# Shaping a minibinder for a DUF2922 protein

A histidine stands on a helix of the target, the DUF2922 domain-containing protein from Lacticaseibacillus mingshuiensis, in a site that also offers aliphatic side chains and exposed strand edges. Our binder is a 78-residue minibinder, and each mutant is made from and compared with the best version so far, the working design. Nothing here rests on measurement: every structure and outcome is predicted.

Target sequence: MTEEREQEVIQLVFGDHDGKRHTLVIRNFDANISRERILAAMDHIIHSRVVQSNLVNLYETRITARRVVTATTILVPEDPDENN

Starting binder: EKLIFKPEESYKNLKELLKGFGLDPDSLADFSPEGEDTATVKLITADENGKEHVKVYHLKRDKDNPDEYDVVSEEEEQ

This is the structural model for those sequences.
């Protein structure tokens, strides 16, 4: 019997004041979250100023957001006793 | 480059707001006070290739701005 794992995340990509990108990963979210709600959430993160670098927000502008799905099928289970 | 983090209350308020939008960003504001002046925060980030990095920041309350925390060390989890 094969083992399957599926992981789904939303990646929020922000730019700082220099245009350098910083990506925040969200692992729990409504499956049918709308684009408008994602954009609103990003704006709240930007205006919250919870993470700063040299008195400027790490998350200053919206760059993009993406949903990333990773599916893994385990064909040969790991032996738990081999980890030493 | 010096990262500054806001206190736990700011993250809690943001988390509740974002949850109302359908996002539950536990990883954004996994703020864990360790004493009066120290704390730990985890951020789940990704690089340009989409590889996730769990960054752990060890924080100390700023002497001049007691509503902020300065990063004193950084490490990466697997």
């Amino acid at each position: 019997m094969t083992e399957e794992r599926e992981q789904e995340v939303i990646q929020l990509v922000f730019g700082d004041h220099d245009g350098k990108r910083h990506t925040l990963v969200i692992r729990n979210f409504d499956a049918n979250i709308s684009r408008e709600r994602i954009l609103a959430a990003m704006d709240h993160i930007i205006h919250s100023r919870v993470v700063q670098s040299n008195l400027v927000n790490l998350y200053e502008t919206r760059i993009t957001a993406r949903r990333v799905v990773t599916a893994t099928t385990i064909l040969v289970p790991e032996d738990p006793d081999e980890n030493n | 480059e010096k990262l500054i983090f806001k206190p736990e209350e700011s993250y809690k308020n943001l988390k509740e707001l974002l949850k109302g939008f359908g996002l539950d960003p536990d990883s954004l504001a996994d703020f864990s006070p360790e004493g009066e002046d120290t704390a730990t925060v985890k951020l789940i980030t990704a690089d340009e290739n989409g590889k996730e990095h769990v960054k752990v920041y060890h924080l100390k309350r700023d002497k001049d701005n007691p509503d902020e925390y300065d990063v004193v060390s950084e490490e990466e989890e697997q």

## 1. E52K

Q: What does reversing a charge on the binder's fourth strand, E52K, do?

A: The mutant is predicted to bind much more weakly. Binder E52 rests against target V25 and forms a salt bridge with target R27. Lysine probably turns that attraction into repulsion, though the mutant cannot be placed reliably on the target. We keep E52.

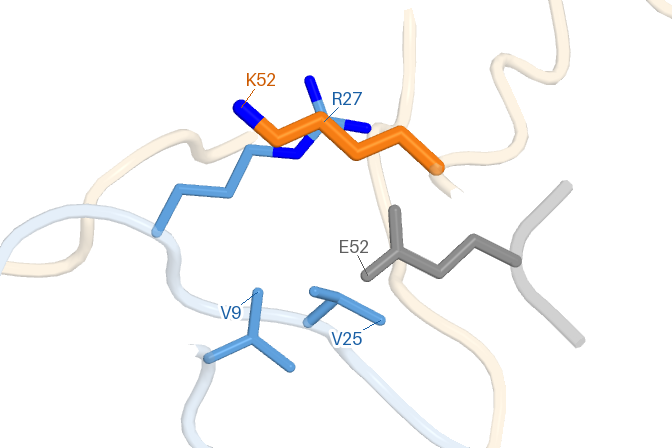
E52K overlaid on the earlier pose, with the old side chain gray, the new one orange, and target V9, V25 and R27 blue. These views use one predicted model apiece and draw its polar contacts as dashes; a bond that most other predictions lack is treated as absent in the text.

## 2. F21V

Q: How does the binder's first helix respond to a smaller side chain, F21V?

A: Predicted affinity increases. Phenylalanine touches target R37, A40, A41 and H44, whereas valine reaches only R37 and A41. However, binder L23 now meets target A41, and binder L28 meets target I26, so removing the ring may let its neighbours settle closer. F21V enters the working design.

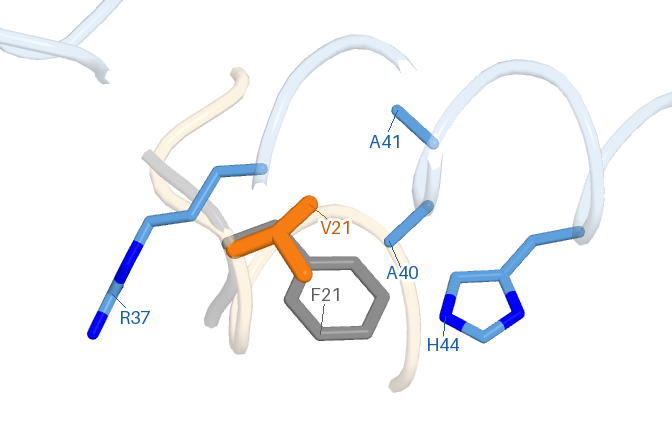
F21V beside target R37, A40, A41 and H44.

## 3. I44V

Q: What if I44V trims a methyl group from the binder's third strand?

A: The change is computed to be strongly unfavorable. Both residues make a backbone hydrogen bond with target V25 and lie against V25 and R27. Elsewhere, binder Y11 loses its hydrogen bond to the backbone of target V50. The local contacts do not explain so large an effect, and I44 stays.

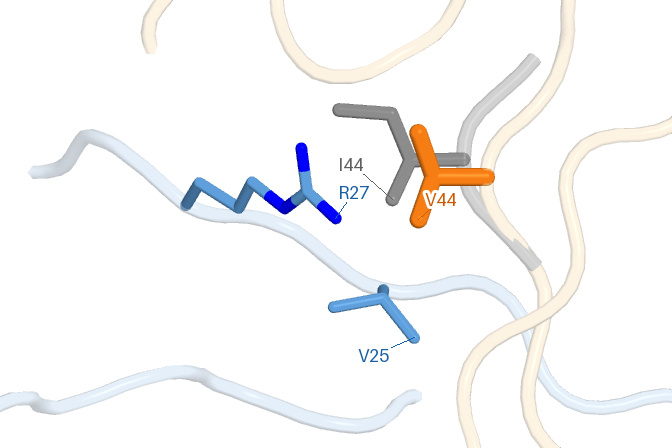
I44V with target V25 and R27.

## 4. L23I

Q: Does swapping isomers in a binder loop, L23I, matter?

A: Predicted affinity decreases. Isoleucine keeps leucine's contacts with target I26 and I33 but misses A41. Binder K6 and L14 also stop packing against target V50, and binder Y11 loses its hydrogen bond there. Branching nearer the backbone may shift how the binder sits, so L23 remains.

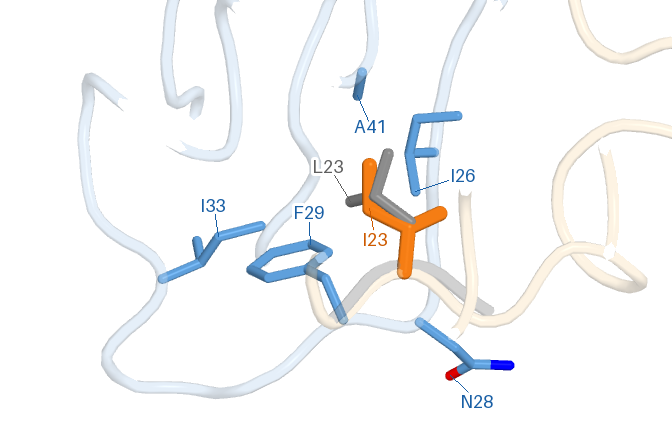
L23I among target I26, N28, F29, I33 and A41.

## 5. Y11P

Q: What follows when Y11P puts proline in the binder's first helix?

A: Much weaker binding is predicted. Tyrosine leans on target V50 and hydrogen-bonds to its backbone, while proline only grazes it. Packing of binder K6 on target V50 and binder L28 on target I45 also disappears. The loss of a large aromatic surface is a likely cause, and proline may disturb the helix too. We discard the change.

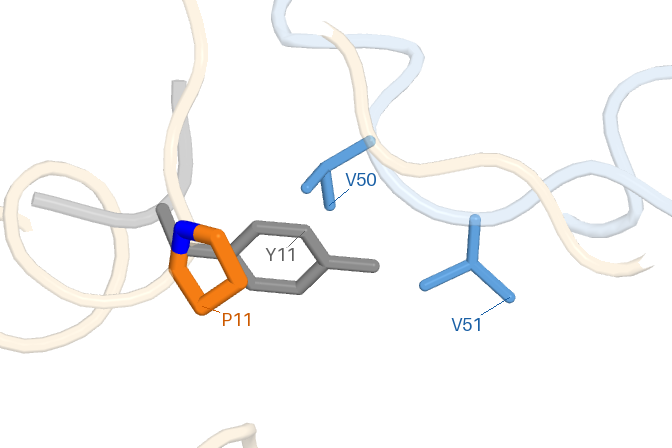
Y11P near target V50 and V51.

## 6. D24Q

Q: How does a longer, neutral side chain in a binder loop, D24Q, fare?

A: Predicted affinity is about the same. Glutamine gives up aspartate's side-chain hydrogen bond to target N28 but retains the backbone bond and the packing, while binder L23 gains a contact with target F29. The side-chain bond seems dispensable. With no clear gain, D24 stays.

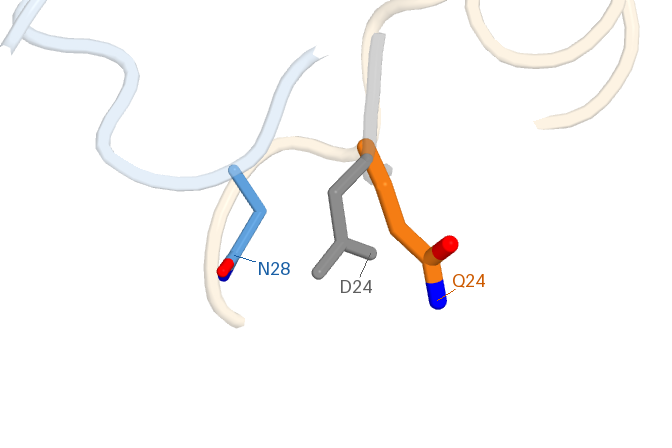
D24Q next to target N28.

## 7. L14M

Q: And L14M, which places a flexible, unbranched side chain on the binder's first helix?

A: Predicted affinity decreases sharply. Leucine nestles among target H44, I45, S48 and V50. Methionine keeps all but H44, and the hydrogen bond from binder Y11 to target V50 goes. Leucine's branched shape probably fills this hollow better, and we retain it.

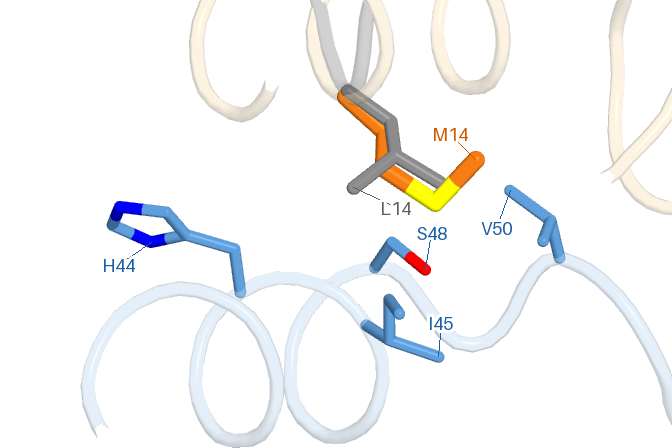
L14M among target H44, I45, S48 and V50.

## 8. S32V

Q: What do you expect from S32V, on the binder's second strand?

A: This mutant is predicted to bind more tightly. Neither serine nor valine makes lasting contact with the target, so the interface offers no explanation. Valine favors strands and may steady the binder's own fold. The working design now carries F21V and S32V.

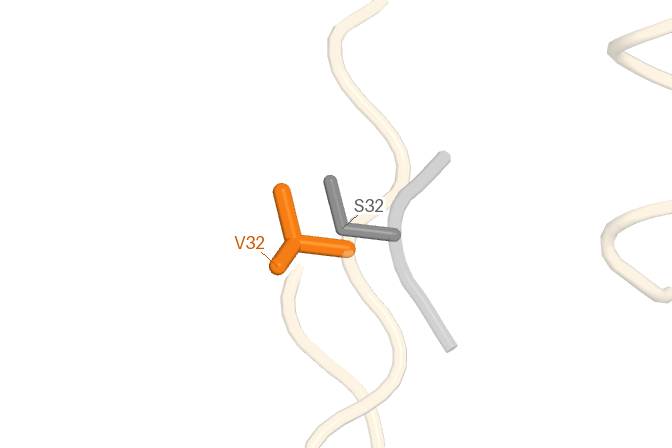
S32V, with no target residue near enough to draw.

## 9. E1D

Q: Does shortening the binder's first residue, E1D, make a difference?

A: The change is computed to be roughly neutral. In the working design, glutamate lies against target N54, whereas aspartate only brushes target S53 and N54. This terminal contact appears to contribute little, and E1 is left in place.

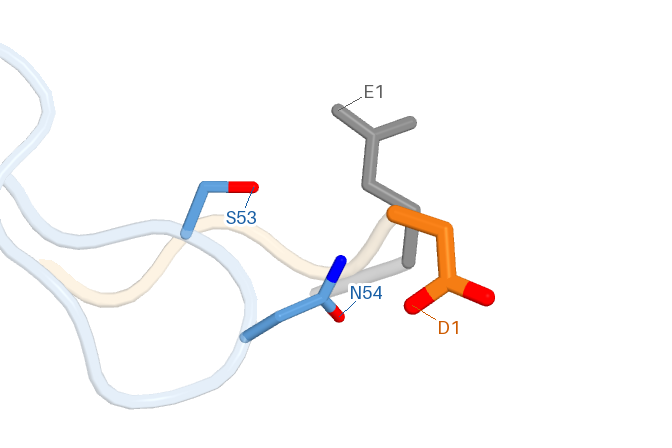
E1D beside target S53 and N54.

## 10. A46E

Q: What happens when A46E adds a charge to the binder's third strand?

A: The mutant is predicted to bind far more weakly. Alanine touches target T23 and shares a backbone hydrogen bond with it. Glutamate makes those contacts with target R21 instead, while binder Y11 loses its bond to target V50 and binder L28 leaves target I45. The larger, charged residue may pull the strand pairing out of place. We keep A46.

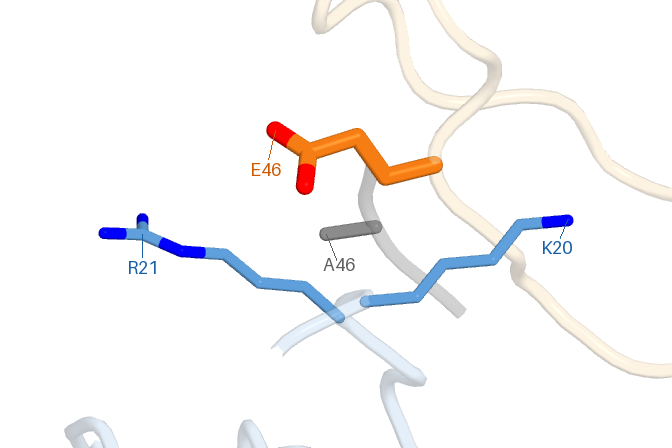
A46E near target K20 and R21, with the old binder overlaid on the new pose.

## 11. D24Q

Q: With S32V now present, how does the binder take the loop change D24Q?

A: Again, predicted affinity hardly moves. The side-chain hydrogen bond to target N28 goes, while the backbone bond and packing persist, which suggests that this position works mainly through its backbone. The working design still has D24.

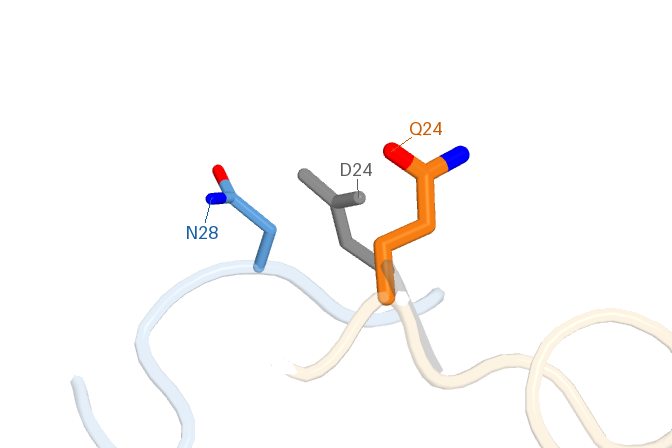
D24Q with target N28.

## 12. I44Y

Q: Suppose I44Y brings an aromatic ring to the binder's third strand. What then?

A: A large decrease in affinity is predicted. Tyrosine preserves the contacts with target V25 and R27, and the backbone of binder G50 gains a hydrogen bond to target Q11. Yet target V50 loses its packing with binder K6 and its bond with binder Y11. Since valine fares badly too, isoleucine's size may help seat the whole binder. I44 stays.

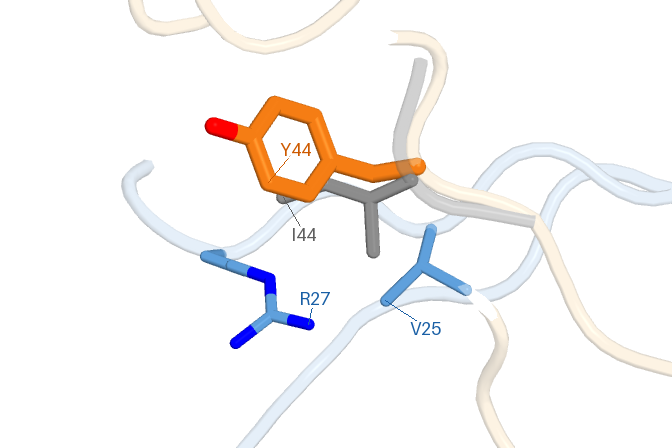
I44Y against target V25 and R27.

## 13. K6E

Q: What comes of K6E, a charge reversal just after the binder's first strand?

A: It is computed to be highly unfavorable. Lysine packs against target V50 and shares a backbone hydrogen bond with it, while glutamate holds no stable contact. Binder K2 and I4 lose their backbone bonds to target N54 and Q52, and binder L3 leaves target S53. The whole segment appears to peel away, so we keep K6.

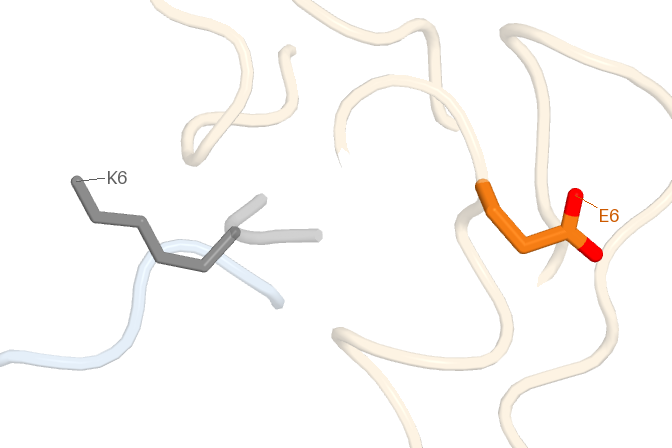
K6E with the old binder overlaid on the new pose and no target residue near enough to draw.

## 14. Y11V

Q: How does Y11V, a compact hydrophobic residue in the binder's first helix, compare?

A: Predicted affinity decreases steeply. Valine still touches target V50 but cannot make tyrosine's hydrogen bond to its backbone. The hydroxyl and the ring vanish together, so this mutant cannot tell us which matters. It is set aside.

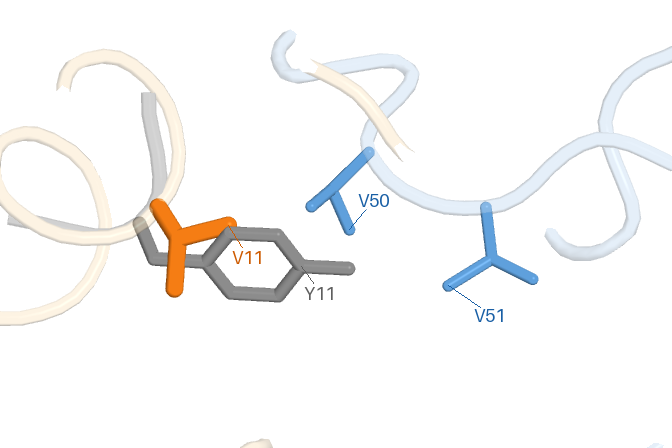
Y11V beside target V50 and V51.

## 15. V21F

Q: What if V21F returns phenylalanine to the binder's first helix, now alongside S32V?

A: The reversal is predicted to bind more weakly. The ring keeps target A41 and reaches A40 and H44, but gives up R37. Binder L23 loses target A41, and binder L28 loses target I45. This supports the idea that bulk here hinders neighbouring packing, and V21 remains.

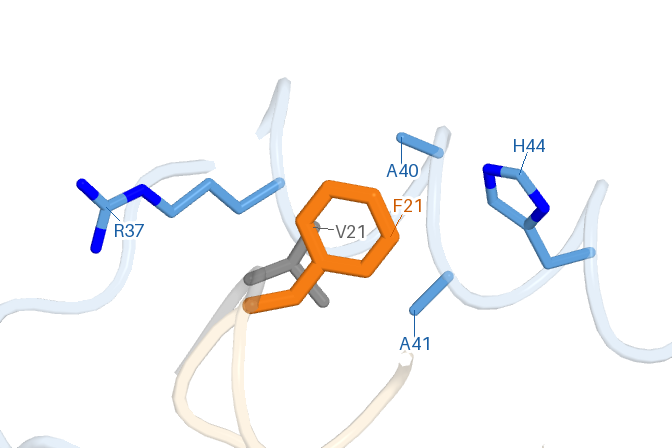
V21F with target R37, A40, A41 and H44.

## 16. Y11W

Q: Where does Y11W, a larger ring without a hydroxyl in the binder's first helix, take us?

A: Predicted affinity increases. Tryptophan lacks tyrosine's hydrogen bond to target V50 but covers both V50 and V51. Binder S27 gains packing on target R27, while binder L28 leaves target I45. Taken with proline and valine, this suggests that broad aromatic contact matters more than the hydrogen bond. Y11W joins the working design.

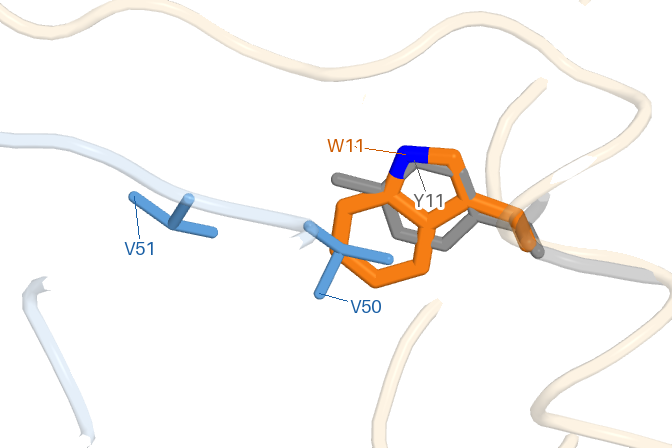
Y11W against target V50 and V51.

## What this target wants

The best design overall carries Y11W, F21V and S32V. Its interface is modelled with confidence, and it is predicted to bind much more tightly than the starting binder.

Final binder: EKLIFKPEESWKNLKELLKGVGLDPDSLADFVPEGEDTATVKLITADENGKEHVKVYHLKRDKDNPDEYDVVSEEEEQ

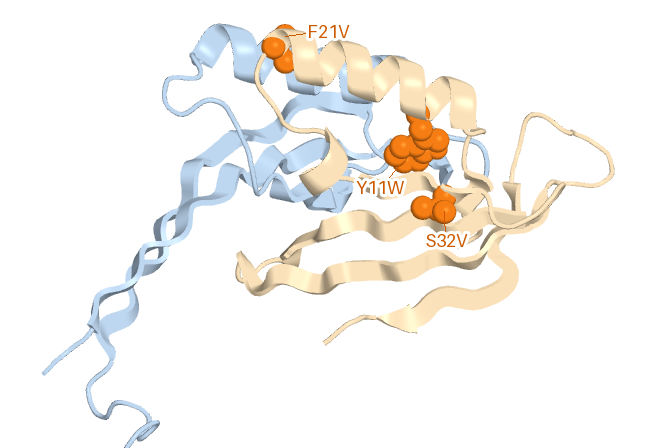
The final complex, with the target pale blue, the binder pale orange, and the Y11W, F21V and S32V side chains as orange spheres.

The predictions favor a binder that pairs with the target's backbone along two stretches. Binder K2, I4 and K6 follow target N54, Q52 and V50, while binder A46, I44, D24 and G22 follow target T23, V25, N28 and D30. Along these stretches, the binder does best with lysine at 6, isoleucine at 44 and a small alanine at 46, plus glutamate at 52 facing target R27.

On the hydrophobic surface, the predictions reward shape. They favor a broad aromatic at binder 11 over target V50 and V51, leucines at binder 14 and 23, and a compact valine at binder 21 against the target helix. Valine at binder 32 helps without steady target contact, and binder positions 1 and 24 tolerate the changes tried.

On the binder, the models argue against reversing the charge at 6 or 52, placing glutamate at 46, shrinking 11, restoring the ring at 21 or resizing 44. Even changes as mild as I44V, L23I and L14M lower predicted affinity.